# Fitting a nanobody to a cupin domain

The surface this nanobody covers combines several strands, neighbouring loops and a little helix, mixing charged, aromatic and aliphatic side chains. It belongs to a ChrR-like cupin domain-containing protein from Tremellales.

Target sequence: MPKPELEFKHLTDFAWDRKEGFAQQILAYDEETGDTTKVVSRDPGHEQHGPPQVHTDFWEEVYILSGSIYDKGLKQWFRAGSYCCRPPGMIHGPYISCPNEGVKMFVNVRYVRKSDAPDNS

Starting nanobody: QVQLQESGGGLVQAGGSLRLSCAASGYIFSRSQMGWYRQAPGKEREFVAAIDRRGTTFYADSVKGRFTISRDNAKNTVYLQMNSLKPEDTAVYYCAAQDTPDDDYDYWGQGTQVTVSS

Computed backbone of the complex, before any changes:
Amino acid sequence: MPKPELEFKHLTDFAWDRKEGFAQQILAYDEETGDTTKVVSRDPGHEQHGPPQVHTDFWEEVYILSGSIYDKGLKQWFRAGSYCCRPPGMIHGPYISCPNEGVKMFVNVRYVRKSDAPDNS
Amino acid sequence: QVQLQESGGGLVQAGGSLRLSCAASGYIFSRSQMGWYRQAPGKEREFVAAIDRRGTTFYADSVKGRFTISRDNAKNTVYLQMNSLKPEDTAVYYCAAQDTPDDDYDYWGQGTQVTVSS
Repeated sequence: MPKPELEFKHLTDFAWDRKEGFAQQILAYDEETGDTTKVVSRDPGHEQHGPPQVHTDFWEEVYILSGSIYDKGLKQWFRAGSYCCRPPGMIHGPYISCPNEGVKMFVNVRYVRKSDAPDNS
Repeated sequence: QVQLQESGGGLVQAGGSLRLSCAASGYIFSRSQMGWYRQAPGKEREFVAAIDRRGTTFYADSVKGRFTISRDNAKNTVYLQMNSLKPEDTAVYYCAAQDTPDDDYDYWGQGTQVTVSS
């Protein structure tokens, strides 16, 4: 099913998917492609201790709605109003969320279609 | 809860092959992106390979053409076939899982040692 038609709906009316230190709210989901629009929240002071991450087969756009996040790889804070676009294969992070506010981000994920990618080896 | 257990590491001569396995227990393996990372002594953990829920693969340049990642969703297992091994491939290899399309891996295994002798 493609992303459904949806009129304005306040964020508080979307379900939470909660994990330790992290939560998300799926705003729209395409069941056929996996394309996702969501809001992601990380608790104040949440720290990723692992290595930098990579996404294999989707584009990711992130807009910081509130709070801030420290990128350990770039050694820089990014505050509300910041935007990034991550193509597939972009190595990024790991991150520390603001110790006082955490971070809340609008996230759009778009999968690269297999029919759009040539099979080259 | 998702738990990841690597196996298949060991000592092998240069030019040889090994196959690593990562068995996942707990929830929704078939919806997860799976990956392999490695860490040599004194170095940072680095990306090796990843496979998404649809079977699409991505490789680090240093292993392209030599390593193949695959998954068997019926067995909740991801594999790393390592061919034409070099001493530079010596590392602890870690399996990782991301259970949603977010910006980090949620789960990591304990690691398995691969040692490639010249």

All structures and changes in binding here are predictions, not measurements. Numbering runs sequentially along each chain, with no antibody scheme. Each mutant is made from and compared with the working design, the best so far, and its mutations are kept only where stated. Residues belong to the binder unless marked as the target's.

## Mutant 1

Problem: The starting nanobody has no reliable pose, so its contacts are unknown. What happens with Q33E in CDR1, D52G in CDR2, and P101L and D104I in CDR3?

Solution: The mutant is expected to be a stronger binder and becomes the working design. Glu33 rests against target His55 and Thr56, hydrogen bonding to the latter, as does the Gly52 backbone. The Leu101 backbone bonds to target Gln24, and Ile104 meets target Phe22. Glycine may permit a closer approach, though no mutation can be credited alone.

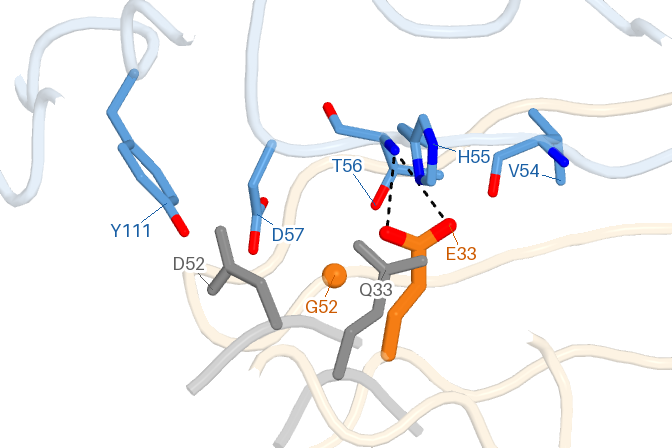
Q33E and D52G near target His55, Thr56 and Asp57, with old side chains gray, new ones orange and target residues blue. In every panel, a dashed line is a polar contact in that particular model; the text counts only contacts that most of the models share.

## Mutant 2

Problem: In CDR2, the Arg53 backbone bonds to target Asp57, while Tyr105 in CDR3 lies against target Gln53. How do R53Y and Y105V fare?

Solution: The predicted effect is negative, and no dependable pose remains. Losing a positive charge near an acid, or a broad aromatic face, may be responsible.

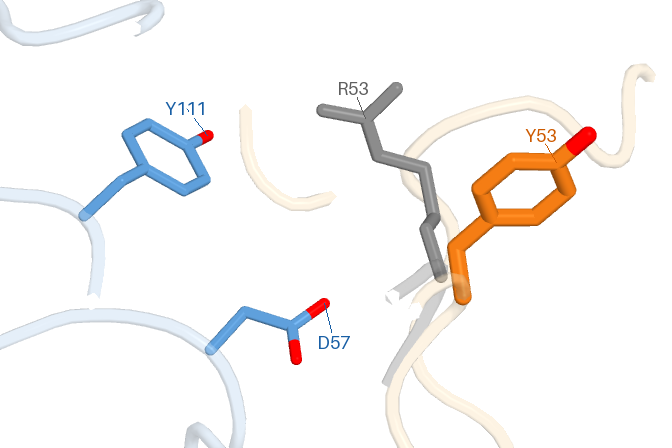
R53Y with target Asp57 and Tyr111.

## Mutant 3

Problem: In CDR2, Gly55 grazes target Asp57 and Tyr59 has no lasting contact. What do G55Q and Y59K do?

Solution: The predicted effect is neutral, so the working design stays. Gln55 still only grazes target Asp57, and Lys59 reaches target Ser121 at the chain's end. Both positions seem peripheral.

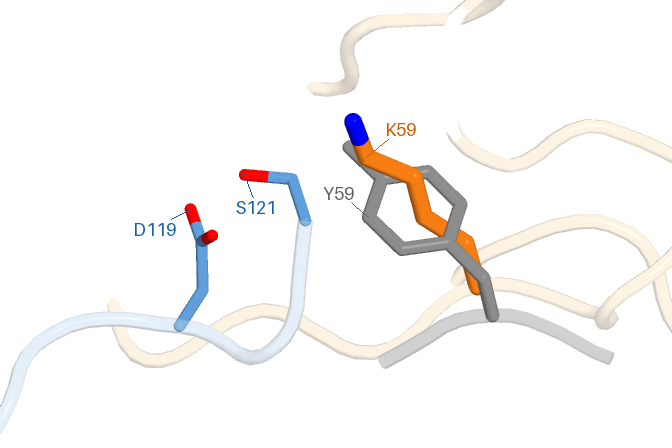
Y59K with target Asp119 and Ser121.

## Mutant 4

Problem: In CDR3, Gln98 hydrogen bonds to target His55. Asp103 bonds through its backbone to target Gln53 and sits near target Glu60. What follows from Q98M and D103H?

Solution: The pair is computed to be highly favorable and is kept. Met98 lies against target His55 and Phe58. His103 contacts target Thr36, Phe58 and Val109 and hydrogen bonds to target Lys38. Elsewhere, Arg53 replaces Arg54 in bonding to the backbone of target Thr33. Together the mutations probably cover a largely nonpolar patch and relieve repulsion between acids.

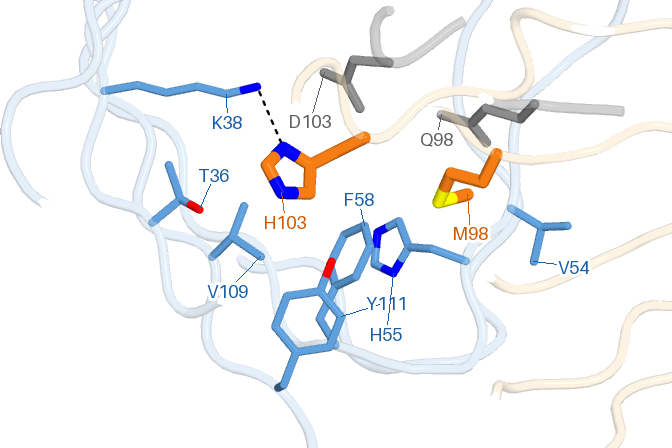
D103H and Q98M with target Thr36, Lys38, His55, Phe58 and Val109.

## Mutant 5

Problem: Binder Phe58, in CDR2, covers target Thr56, Pro88 and Gly89. Ala50 and Ile104 make only glancing contacts, and Ser32 has no steady partner. What about S32M, A50T, F58V and I104G?

Solution: This mutant is far less likely to bind, by the model. The pose shifts, Val58 misses target Pro88, and Glu33 loses some contacts. The other new residues touch little or nothing. Valine may be too short to replace the ring, though all four mutations could contribute.

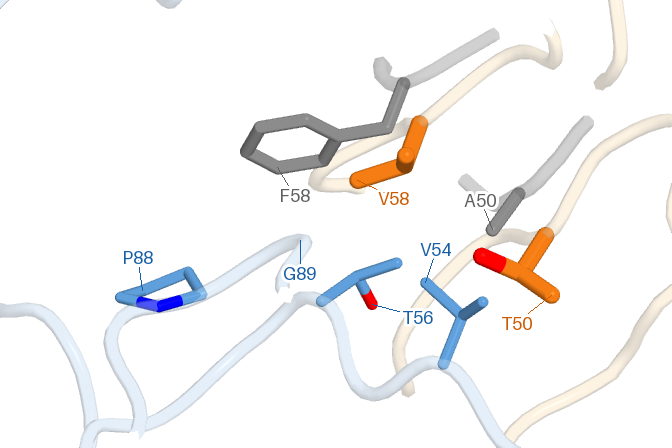
F58V and A50T with target Val54, Thr56, Pro88 and Gly89.

## Mutant 6

Problem: The Gly52 backbone bonds to target Thr56. Asp102, in CDR3, forms a salt bridge with target Lys19 and hydrogen bonds with target Gln24 and Lys38. How do G52M and D102S compare?

Solution: A much weaker binder is expected. Met52 trades the backbone bond for packing against target Thr56, Asp57 and Val112. Ser102 keeps only the backbone bond to target Lys38. Although Asp99 and Asp106 now pair with target Lys19, this apparently cannot offset the added bulk and lost bonds.

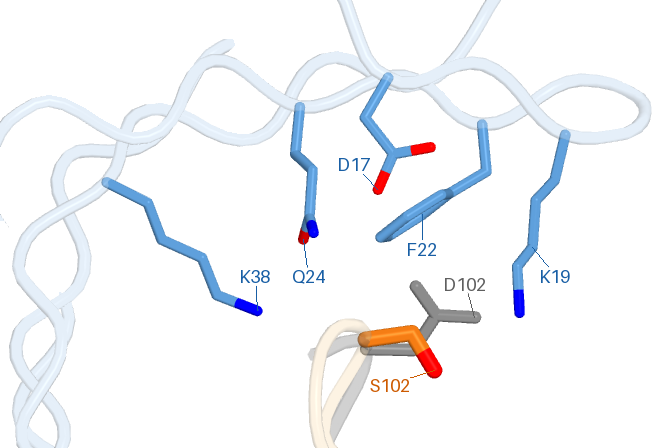
D102S with target Lys19, Gln24 and Lys38.

## Mutant 7

Problem: Binder Phe58 rests on target Thr56, Pro88 and Gly89, and Thr100 in CDR3 brushes target Tyr111. What comes of F58Y and T100I?

Solution: The pair is computed to be unfavorable. Tyr58 keeps the packing and adds a hydrogen bond to the backbone of target Pro88, while Ile100 skims target Tyr29 and Tyr111. These contacts do not explain the decline.

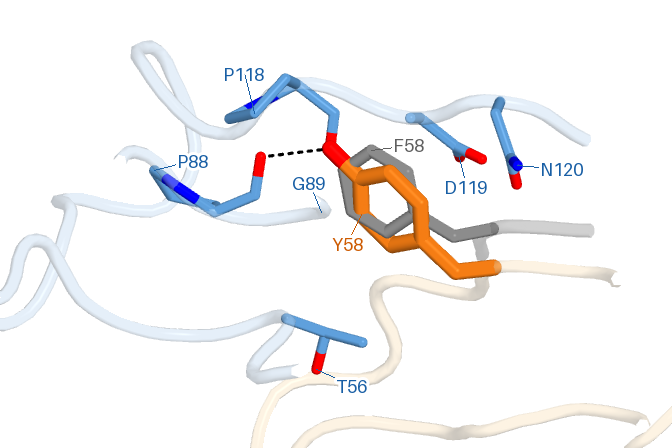
F58Y with target Thr56, Pro88 and Gly89.

## Mutant 8

Problem: Glu33 hydrogen bonds to target Thr56 and Asp57, and Tyr105 lies along target Gln53 and Val54. Binder Ala50 and Thr56 just reach target Thr56. What do E33R, A50F, T56M and Y105F bring?

Solution: The predicted effect is strongly negative, with no reliable placement. Arginine cannot accept hydrogen bonds as glutamate does, and a ring at position 50 may crowd the same target loop.

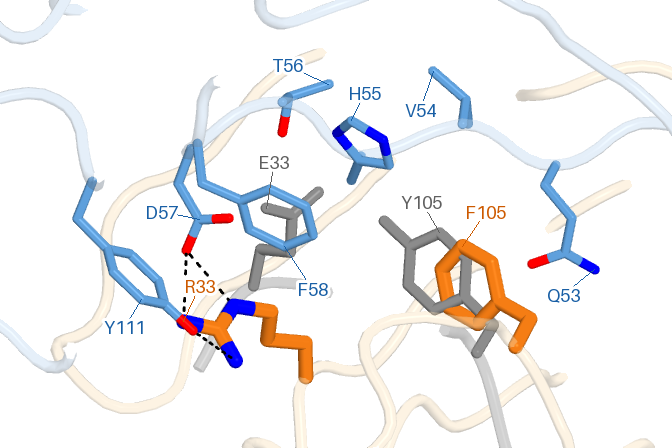
E33R and Y105F with target Gln53, Val54, Thr56 and Asp57.

## Mutant 9

Problem: Binder Gly52 and Phe58 contact target Thr56, while Leu101 and Asp102 bond to target Gln24 and Lys38. How do G52A, F58N, L101D and D102E fare?

Solution: By the model, the mutant is much less likely to bind, and its pose is uncertain. Making two hydrophobic side chains polar while enlarging the glycine may unsettle both CDR2 and CDR3.

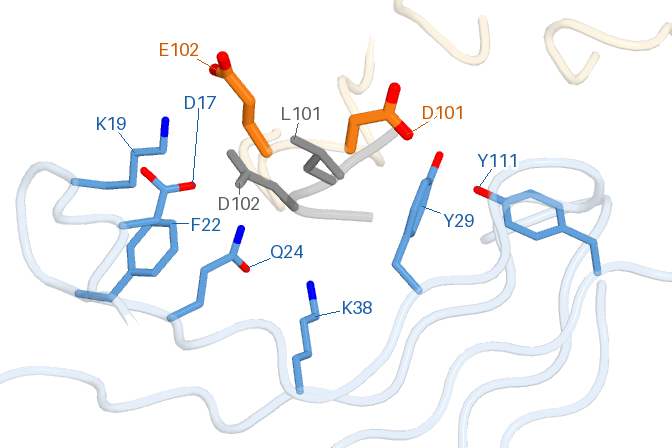
D102E and L101D with target Lys19, Gln24 and Lys38.

## Mutant 10

Problem: Asp102 pairs with target Lys19, and His103 covers target Thr36, Phe58 and Val109. What if D102N and H103E move the negative charge one place along?

Solution: The move is computed to be very unfavorable. Asn102 loses the salt bridge. Glu103 gains one with target Lys38, but gives up the ring's packing and approaches target Glu60. Met98 also leaves target Phe58. An acid seems ill suited to position 103, as Mutant 4 suggests too.

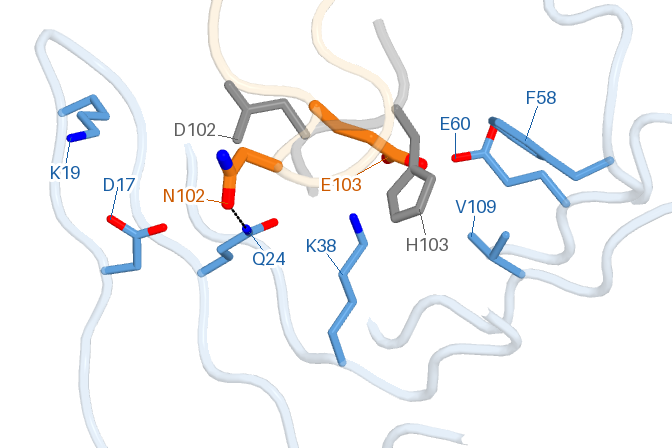
H103E and D102N with target Lys19, Lys38, Phe58 and Glu60.

## Mutant 11

Problem: Glu33 bonds to the backbone of target Thr56 and Asp57, close to the latter's negative charge. Binder Phe58 touches target Thr56, Pro88 and Gly89. What results from E33Q and F58Y?

Solution: The mutant is expected to be a weaker binder. Gln33 makes its backbone bonds with target Val54 and Thr56, and Tyr58 preserves the ring's contacts. Removing the like charge brings no evident rescue, but F58Y, shared with Mutant 7, could itself account for the loss.

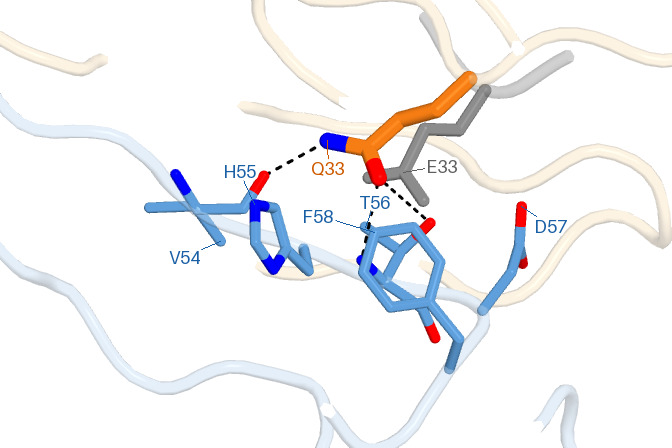
E33Q with target Val54, His55, Thr56 and Asp57.

## Mutant 12

Problem: Arg31 in CDR1 bonds to the backbone of target Glu31, and Gly52 bonds to target Thr56. What is the effect of R31K and G52S?

Solution: The predicted effect is negative. Lys31 finds no steady partner, and Ser52 leans on target Asp57 without glycine's bond. Glu33 and Arg53 lose their hydrogen bonds to that aspartate, suggesting that even a small side chain at 52 disturbs the fit.

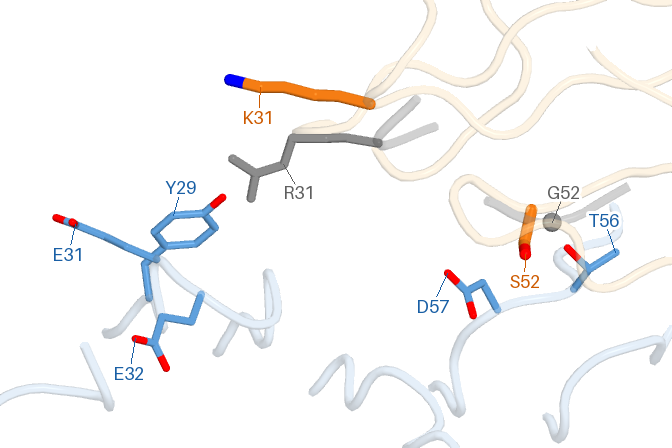
G52S and R31K with target Glu31, Thr56 and Asp57.

## Mutant 13

Problem: Gly52, Asp102, His103 and Tyr105 engage target Thr56, Lys19, Phe58 and Gln53, respectively. What happens with G52K, D102E, H103S and Y105T?

Solution: A far weaker binder is expected, and no convincing pose emerges. Lysine may not fit in glycine's place, and removing two CDR3 rings probably sacrifices packing.

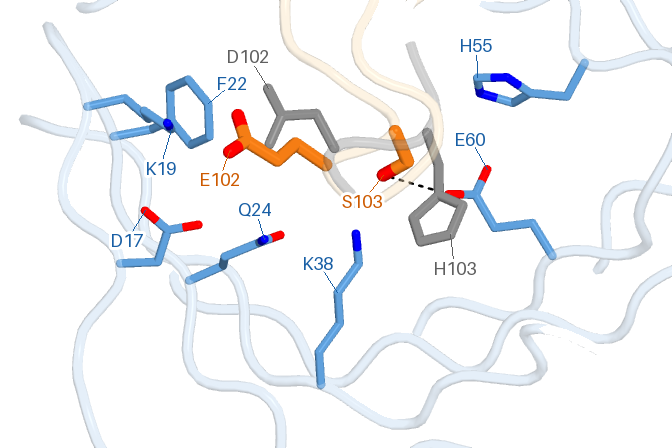
D102E and H103S with target Lys19, Lys38 and His55.

## Mutant 14

Problem: Arg53 bonds to the backbone of target Thr33 and lies against target Asp57 and Tyr111. Tyr105 covers target Gln53 and Val54. How do R53W and Y105L compare?

Solution: The mutant is less likely to bind, by the model. Trp53 touches target Thr33 and Tyr111 without arginine's side-chain bond, and Leu105 retains only a backbone bond to target Gln53. New CDR2 contacts with the target's tail apparently fail to compensate.

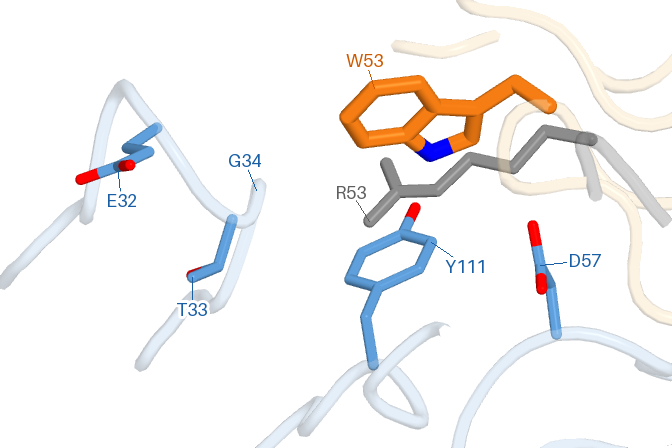
R53W with target Thr33, Asp57 and Tyr111.

## Mutant 15

Problem: Binder Thr56, in CDR2, skims target Thr56, while Asp102 engages target Lys19, Gln24 and Lys38. What do T56Y and D102E do?

Solution: They are computed to be unfavorable. Tyr56 reaches target Val112, Ala117 and Pro118. Glu102 keeps the salt bridge but not the hydrogen bonds, and Glu33 loses its bond to target Asp57. The tyrosine may gain outlying contacts at the expense of central ones.

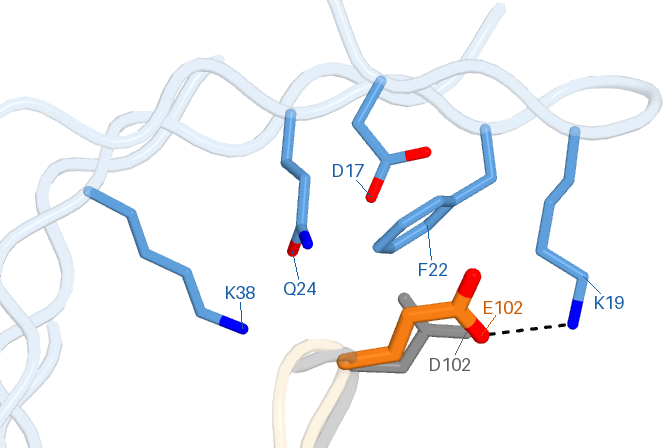
D102E with target Lys19, Gln24 and Lys38.

## Mutant 16

Problem: Binder Gly52 and Phe58 both meet target Thr56, and the ring extends to target Pro88 and Gly89. What follows from G52K and F58T?

Solution: The predicted effect is sharply negative, leaving no trustworthy pose. The pair plausibly adds bulk where space is tight and removes it where packing is useful.

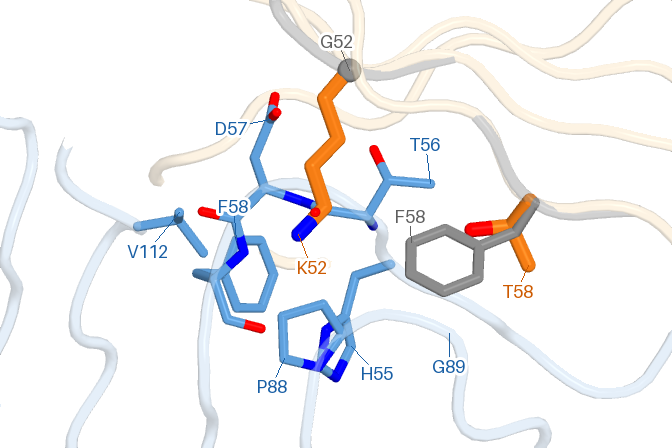
F58T and G52K laid onto the working design's pose, with target Thr56, Pro88 and Gly89.

## Mutant 17

Problem: Arg54 in CDR2 bonds to the backbone of target Val112. Asp102 pairs with target Lys19, near target Asp17. What comes of R54E and D102E?

Solution: The mutant is more likely to bind, by the model, and becomes the working design. Glu54 forms a salt bridge with target Lys114. Glu102 touches target Phe22 and pairs with target Lys19, now joined by Asp99. Since Mutant 15 also carries D102E, the charge reversal facing a lysine probably matters, though it is not tested alone.

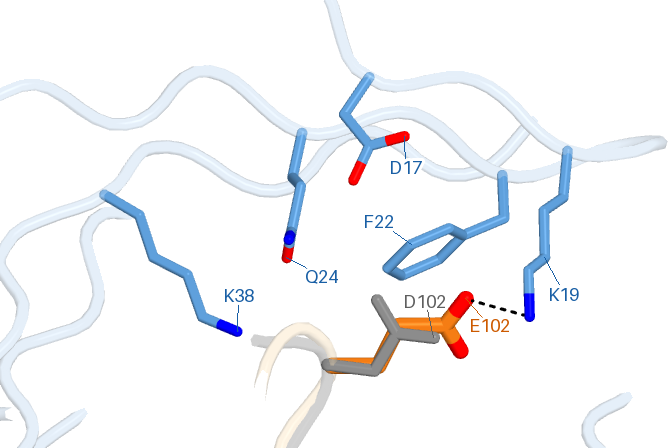
D102E with target Asp17, Lys19 and Phe22.

## Mutant 18

Problem: Glu102 pairs with target Lys19, which Asp106 only brushes, and Ile104 and Tyr105 rest on target Gln53. What about E102S, I104F, Y105R and D106H?

Solution: The set is computed to be highly unfavorable, and the binder cannot be placed reliably. Stripping two acids from beside a lysine while reshaping the neighbouring packing may undo the fit of CDR3.

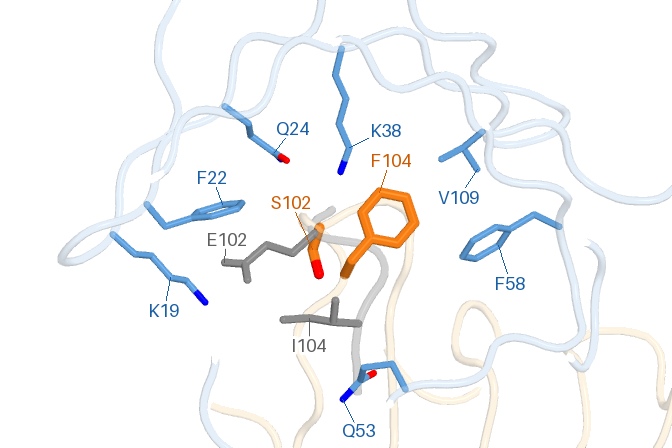
E102S and I104F laid onto the working design's pose, with target Lys19, Phe22 and Gln53.

## Mutant 19

Problem: Glu33 lies along target His55, Thr56 and Asp57, and both it and Gly52 hydrogen bond to that threonine. How do E33V and G52N fare?

Solution: The mutant is expected to be a much weaker binder, with no settled pose. Valine's side chain cannot hydrogen bond, and asparagine probably crowds the same loop.

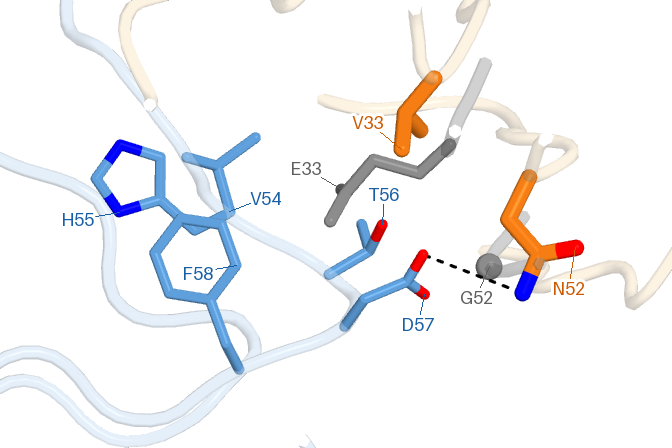
E33V and G52N with target His55, Thr56 and Asp57.

## What the target wants

The best design overall is Mutant 17: QVQLQESGGGLVQAGGSLRLSCAASGYIFSRSEMGWYRQAPGKEREFVAAIGREGTTFYADSVKGRFTISRDNAKNTVYLQMNSLKPEDTAVYYCAAMDTLEHIYDYWGQGTQVTVSS

It carries Q33E, D52G, R54E, Q98M, P101L, D102E, D103H and D104I. It is expected to be a far stronger binder than the starting nanobody, although confidence in its modelled interface is only moderate.

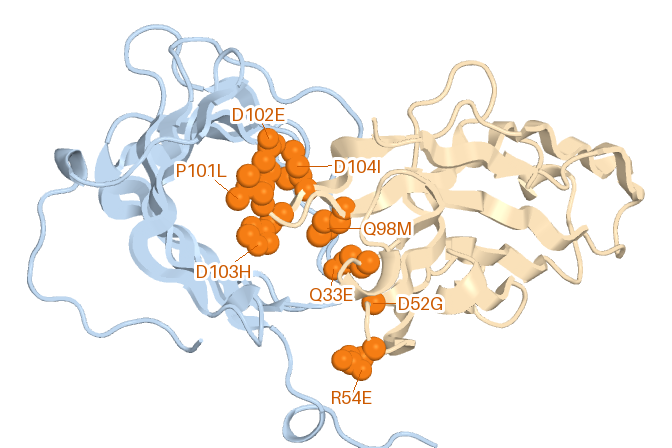
The final complex, with the target pale blue, the binder pale orange and side chains that differ from the start as orange spheres.

The predictions favor a close fit to the target loop from Pro51 to Asp57. Glu33 supplies hydrogen bonds, Gly52 leaves room, and Arg53, Phe58 and Tyr105 provide long or aromatic side chains for packing. Framework residues Tyr37, Arg45, Phe47 and Trp108 also touch this loop but are untested.

Around it, the predictions favor Met98 and His103 against target Phe58, and acids facing target lysines: Glu54 for target Lys114, and Asp99 and Glu102 for target Lys19.

They disfavor any side chain at binder position 52, an acid at 103, a neutral residue at 102, and the tested replacements for Glu33, Arg53, Phe58 and Tyr105. Because every mutant combines mutations, these preferences are inferred from patterns across mutants.